Biochemist: How does a small helical binder grip a helix whose hydrophobic side chains lie among charged and polar ones? Our target is a DNA-binding protein.

The target sequence is MAEYGEWNRKGASLSDVTAKKEYGVDREFIIKGINAGKLEFREGSIYGNPYIKVLRRQLEEYIAEELGKEYLNKAKNRTELRKIKKEIAEVECRLASLKLEKTALERLLEK

The starting minibinder is SPIMRRMIRLLKSLLRIAKLLGDKGIIRFTEEVIAAAKAGADDQVVRAGLKESLRRVDERMAQ

Modelled complex:
């Protein structure tokens, strides 16, 4: 059962599309969990396409029950690594930008 | 330095994953880069170490 206000907390819910990306589970897996009374859900729509939202806490518990804690941990680690890769790319862009700014300032101060 | 602090945070995240993987080589390498960063190593040296730590973790995760 959802905790009071859980649906409104940032990051507490996710769509079936995001669940596929972060945990590798498809919509059929989620529907099975809903029908088993393991997942609460809400419906949504994007560009006229319906989707299913579930609570992350309940989904992770269900994944651990059905697929194992090791599967869940691997999925969470892969998702974290993807985010780290993106952040490293941003850091590289920032370092390159700072180097250009430094060079431009040095040229200005020479005059 | 904000950028150096961000690189150290990313290295610590990679270290956590390396520890979950149990890969002693990646753990030692990543710890050495963190130590160099805290000792005042150049930004480009730390960036290169960050990229190599990522490369090793990524390779290990693919196995």
């Amino acid at each position: 059962m959802a905790e009071y206000g859980e649906w409104n907390r940032k990051g507490a819910s996710l769509s079936d599309v995001t669940a596929k990306k972060e945990y590798g589970v498809d919509r059929e897996f989620i529907i099975k969990g809903i029908n088993a009374g393991k997942l609460e859900f809400r419906e949504g729509s994007i560009y006229g396409n319906p989707y299913i939202k579930v609570l992350r806490r309940q989904l992770e518990e269900y994944i651990a029950e059905e697929l194992g804690k090791e599967y869940l941990n691997k999925a969470k680690n892969r998702t974290e690594l993807r985010k780290i890769k993106k952040e490293i790319a941003e850091v590289e862009c920032r370092l390159a930008s700072l180097k250009l700014e430094k060079t431009a300032l040095e040229r200005l101060l020479e005059k | 330095s904000p950028i150096m602090r961000r690189m150290i945070r990313l290295l610590k995240s990679l270290l956590r994953i390396a520890k979950l993987l149990g890969d002693k080589g990646i753990i030692r390498f990543t710890e050495e880069v963190i130590a160099a960063a805290k000792a005042g190593a150049d930004d480009q040296v730390v960036r290169a170490g960050l990229k190599e730590s990522l490369r090793r973790v990524d390779e290990r995760m693919a196995q």

Structural biologist: It has to cover the greasy surface while accommodating the polar groups around it. All structures and outcomes here are computed rather than measured, with each effect drawn from a comparison of predicted interfaces.

Biochemist: In the binder's first helix, R6 forms a salt bridge with target E90 and lies against V91. What does R6→M do?

Structural biologist: It is predicted to destabilize the complex greatly, leaving no reliable binding arrangement. Losing the charge pair is a plausible cause.

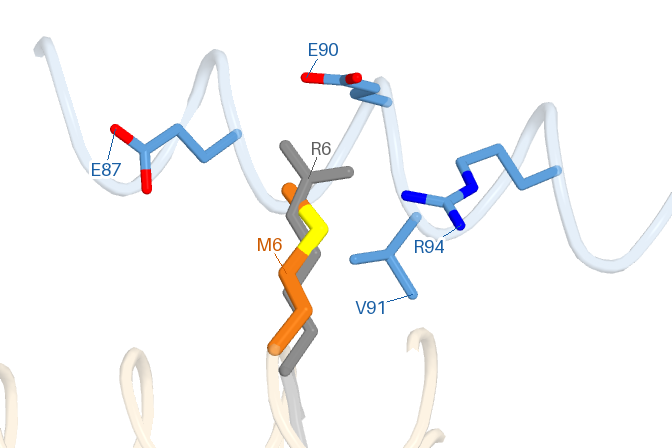
R6→M, with the old side chain gray, the new one orange, and target E87, E90, V91 and R94 blue. Each close-up shows one of several predicted models, with close polar atoms joined by dashes; the text goes by what most predictions agree on, which may be fewer bonds.

Biochemist: Binder I3 touches target V91, R94 and L95. What about I3→K?

Structural biologist: That ranks far worse, and the binder's placement becomes uncertain. A positive charge may be unwelcome beside R94.

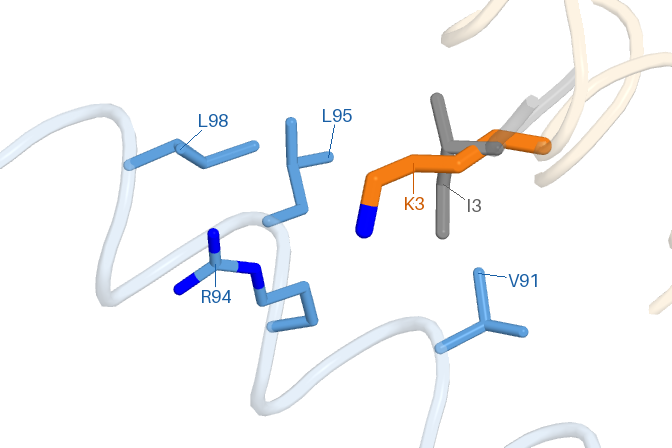
I3→K beside target V91, R94, L95 and L98.

Biochemist: And I3→L, at that same patch?

Structural biologist: It is also strongly disfavored, again without a dependable pose. Leucine is uncharged, so charge cannot explain both results.

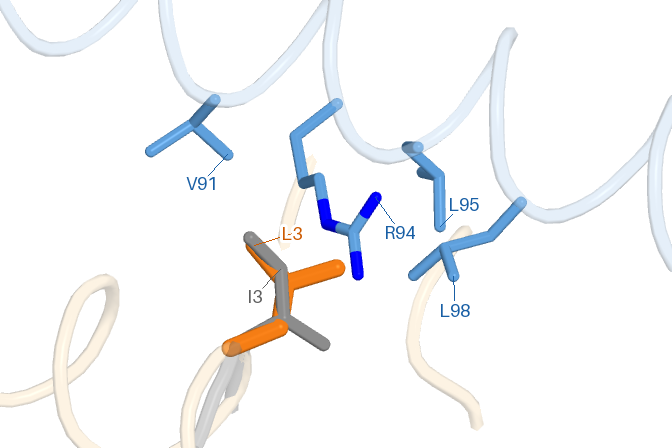
I3→L beside target V91, R94, L95 and L98.

Biochemist: In the binder's third helix, L50 rests against target I88. How does L50→M fare?

Structural biologist: It ranks better and enters the parent sequence, the running best on which each step builds. Methionine still meets I88, and its flexible chain may fit there more comfortably.

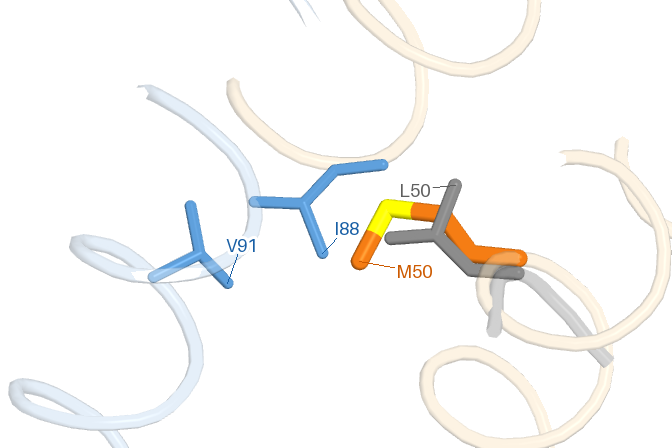
L50→M near target I88 and V91.

Biochemist: Back at binder R6, with its contacts to target E90 and V91, what about R6→A?

Structural biologist: It is computed to be unfavorable. Alanine only grazes target V91 and R94. Binder I3 trades target V91 for L98, and binder D43 loses target L95. Both replacements of R6 remove the salt bridge, which suggests that it matters.

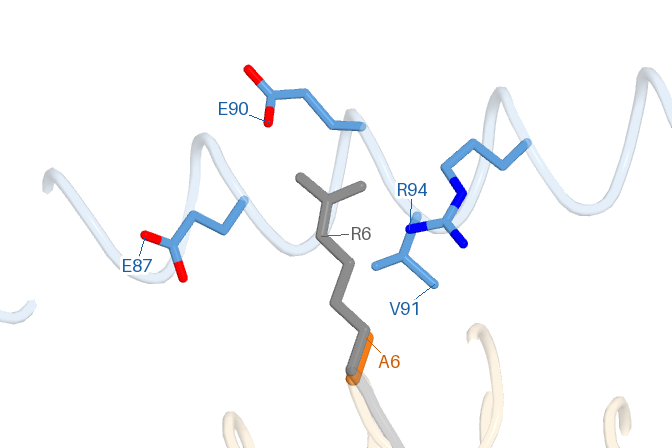
R6→A near target E87, E90, V91 and R94.

Biochemist: Binder M61 lies across target N77, R78 and L81. What follows from M61→D?

Structural biologist: The calculation strongly disfavors it. Aspartate keeps only L81, while binder M7 and D43 lose target L95 and binder D58 loses L81. A short, charged group probably cannot cover the surface that methionine does.

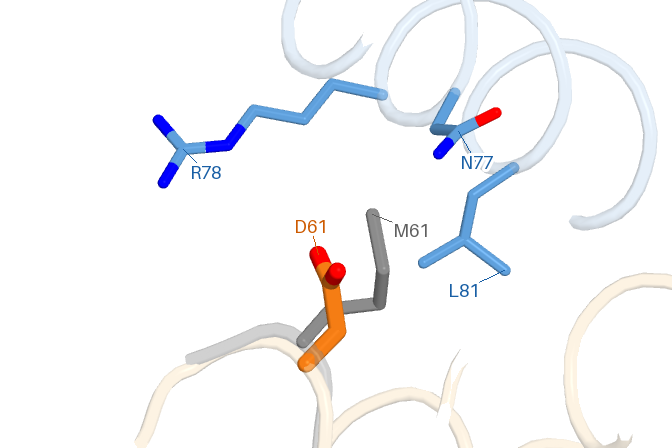
M61→D with target N77, R78 and L81.

Biochemist: Binder L14 contacts target I84. How about L14→F?

Structural biologist: It ranks far worse, with no trustworthy pose from which to read contacts. The rigid ring may be too bulky for this space.

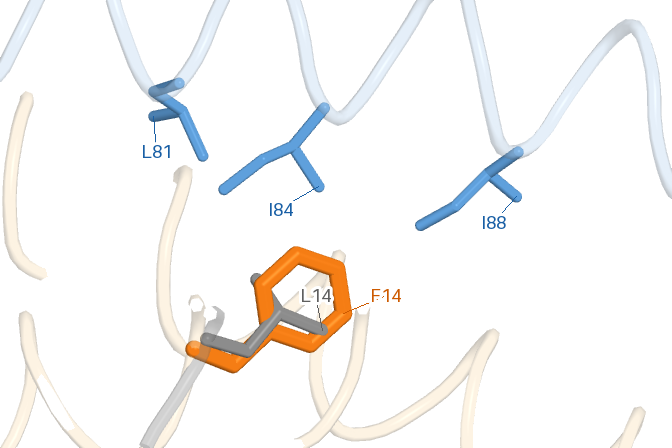
L14→F laid onto the earlier design's pose, with target L81, I84 and I88.

Biochemist: Binder L54 contacts target K85 and I88. How about L54→Y?

Structural biologist: This mutation is predicted to stabilize the complex and joins M50 in the parent sequence. Tyrosine keeps both contacts and reaches target L81. The broader coverage seems to outweigh binder D58 losing its contact and salt bridge with K85.

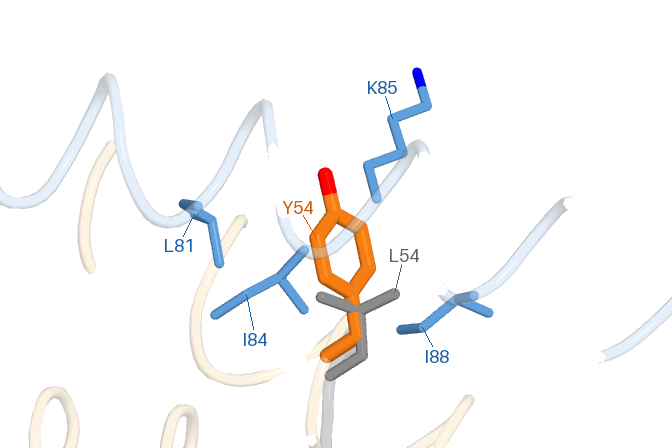
L54→Y with target L81, I84, K85 and I88.

Biochemist: Binder K51 leans on target E92 and pairs with its charge. What does K51→R do?

Structural biologist: The ranking hardly moves, so lysine stays. Arginine also bridges to E92, presumably doing the same job.

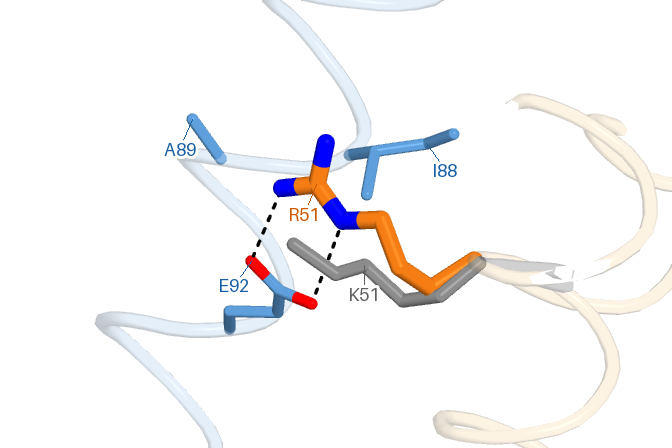
K51→R near target I88, A89 and E92.

Biochemist: And K51→Y, replacing that partner of E92 with a neutral ring?

Structural biologist: It ranks about the same and is not kept. Tyrosine only brushes target I88 and E92, suggesting that this salt bridge contributes little.

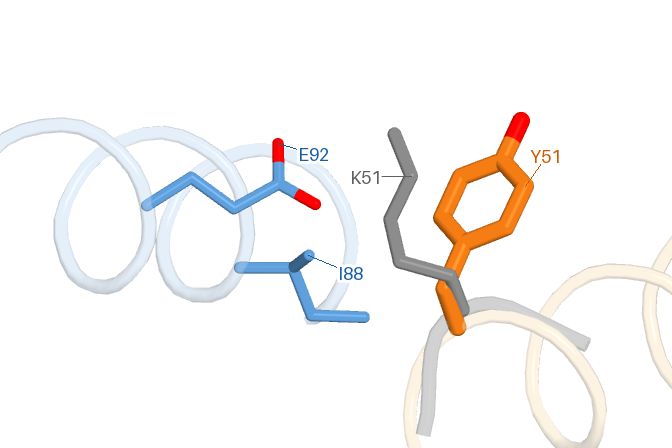
K51→Y near target I88 and E92.

Biochemist: Binder D58 now pairs with target R78 and touches L81. What about D58→E?

Structural biologist: The computed effect is negligible, and aspartate remains. The longer glutamate retains L81 but loses the R78 bridge. Such pairs often gain little, because water already solvates both charges well.

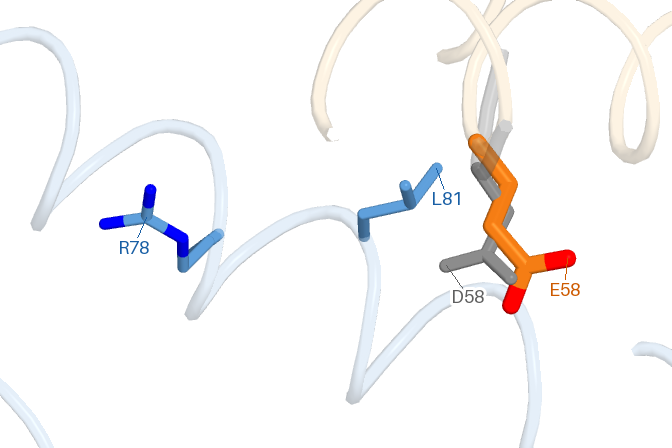
D58→E with target R78 and L81.

Biochemist: Binder R47 lies against target E92 and L95, forming a salt bridge with E92. How does R47→L rank?

Structural biologist: About level, so the parent sequence stands. Leucine touches both residues without the bridge. Binder R6 gains a bridge to target E87, while binder L10 and K51 lose packing against I88 and E92, respectively. These shifts may offset one another.

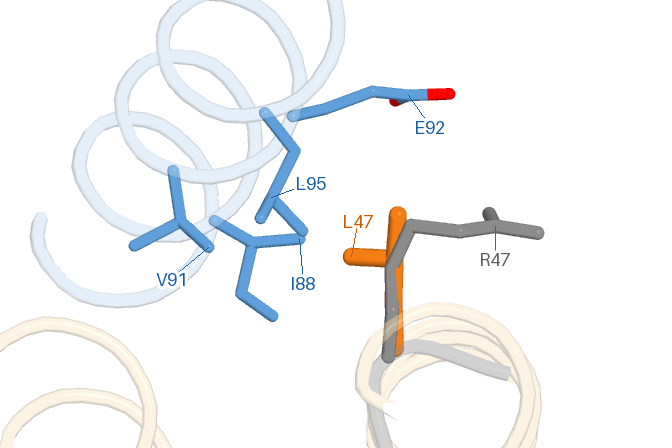
R47→L with target I88, V91, E92 and L95.

Biochemist: L20, in the binder's first helix, makes only glancing contact with target N77. What does L20→D do?

Structural biologist: It is favored by the calculation and is carried forward with M50 and Y54. Aspartate hydrogen-bonds to target N73 and N77, and binder I17 gains contact with N77. A carboxylate can accept hydrogen bonds from asparagine amides, which probably suits this polar end better than leucine does.

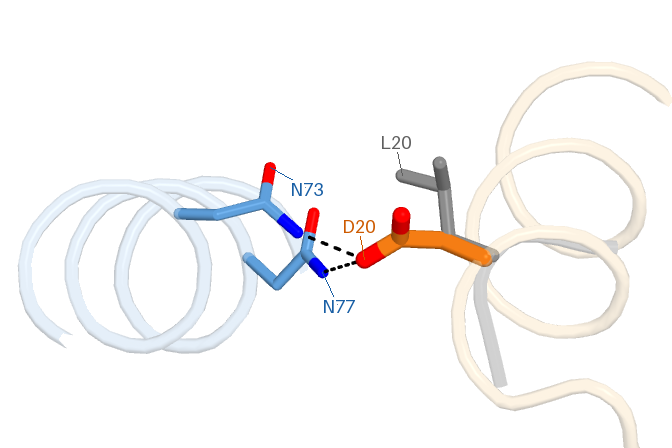
L20→D with target N73 and N77.

Biochemist: On this parent sequence, binder K51 still pairs with target E92. What does K51→R do here?

Structural biologist: It again makes no appreciable difference and is left out. Arginine keeps the bridge and reaches target I88, apparently to little benefit.

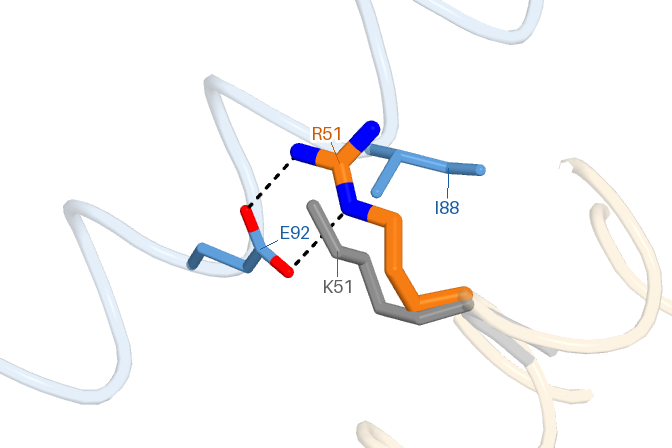
K51→R beside target I88 and E92.

Biochemist: And binder R47→I, where arginine meets target E92 and L95?

Structural biologist: The calculation is indifferent, so arginine stays. Isoleucine contacts target V91, E92 and L95, but the bridge goes and binder L10 loses target I88. Nonpolar contact may be able to stand in for charge here.

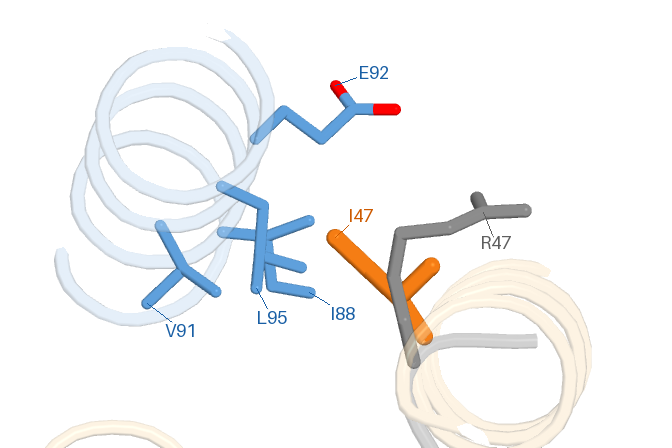
R47→I beside target I88, V91, E92 and L95.

Biochemist: What if the binder lysine paired with target E92 changes by K51→I?

Structural biologist: That step is computed to be roughly neutral and is not adopted. Isoleucine scarcely reaches target I88 and E92, and binder L10 loses I88. The lysine's charge again looks dispensable.

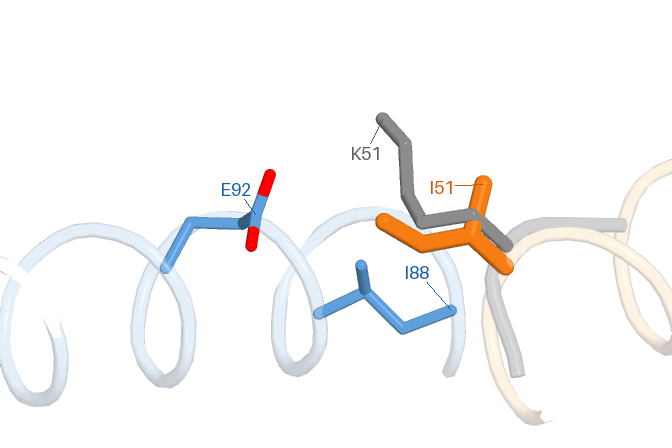
K51→I beside target I88 and E92.

Biochemist: Binder I3 still sits against target V91, R94 and L95. What about I3→N?

Structural biologist: It ranks alongside the parent sequence, which keeps isoleucine. Asparagine retains only L95. The contacts do not explain why it is tolerated when lysine and leucine are not. Those mutations are made on the starting sequence, so perhaps this later interface depends less on position 3.

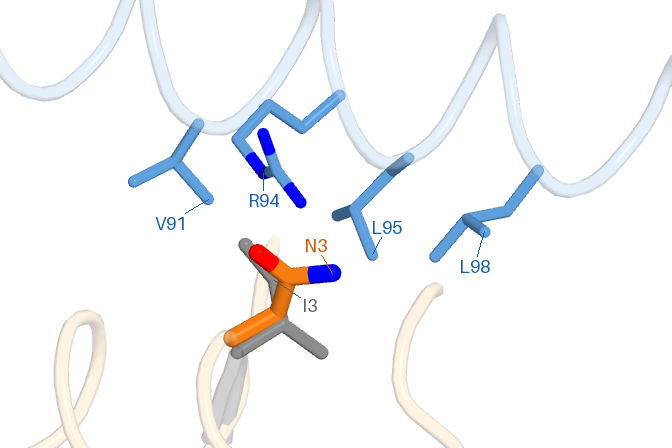
I3→N with target V91, R94, L95 and L98.

Biochemist: And binder K51→P, in place of the lysine bridging to target E92?

Structural biologist: Little change is predicted, and lysine is retained. Proline hardly meets E92, binder R47 loses its contact and bridge there, and binder D43 loses target L95. Proline also tends to disrupt helices, so this tolerance is unexplained.

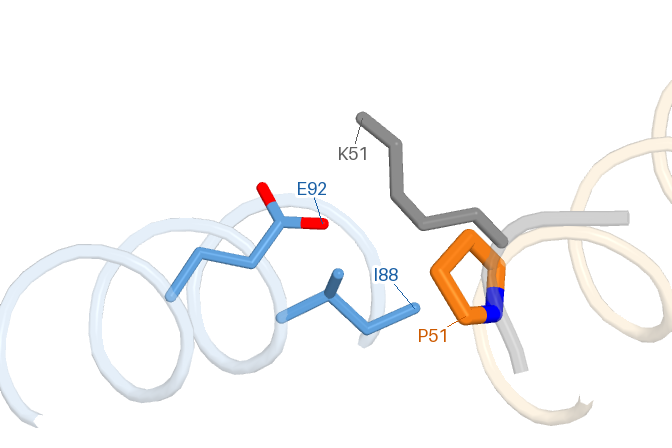
K51→P with target I88 and E92.

Biochemist: Which design ranks best overall?

Structural biologist: The one carrying L50→M, L54→Y and L20→D. It ranks far better than the start, and its interface is predicted with confidence.

Its sequence is SPIMRRMIRLLKSLLRIAKDLGDKGIIRFTEEVIAAAKAGADDQVVRAGMKESYRRVDERMAQ

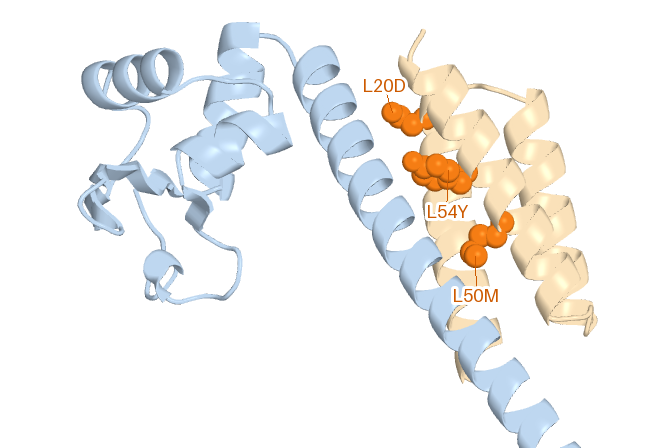
The whole final complex, with the target pale blue, the binder pale orange, and the side chains of binder D20, M50 and Y54 as orange spheres.

Biochemist: So what does this target want from a binder?

Structural biologist: The predictions favor two helices covering the target's hydrophobic stripe of L81, I84, I88, V91 and L95. The binder's first helix supplies nonpolar I3, M7, L10, L14 and I17. Its third does best with flexible methionine at 50, a broad tyrosine ring at 54 and methionine retained at 61. At the margins, the predictions favor a hydrogen-bond acceptor at binder 20 for target N73 and N77, and arginine at binder 6 for target E90.

Other salt bridges appear less important: binder 47 accepts aliphatic side chains, 51 accepts varied ones, and 58 takes either acid. The changes to avoid, by these predictions, are removing the arginine at 6, putting phenylalanine at 14 and putting aspartate at 61. Binder position 3 responds unevenly, so isoleucine is the safest choice there.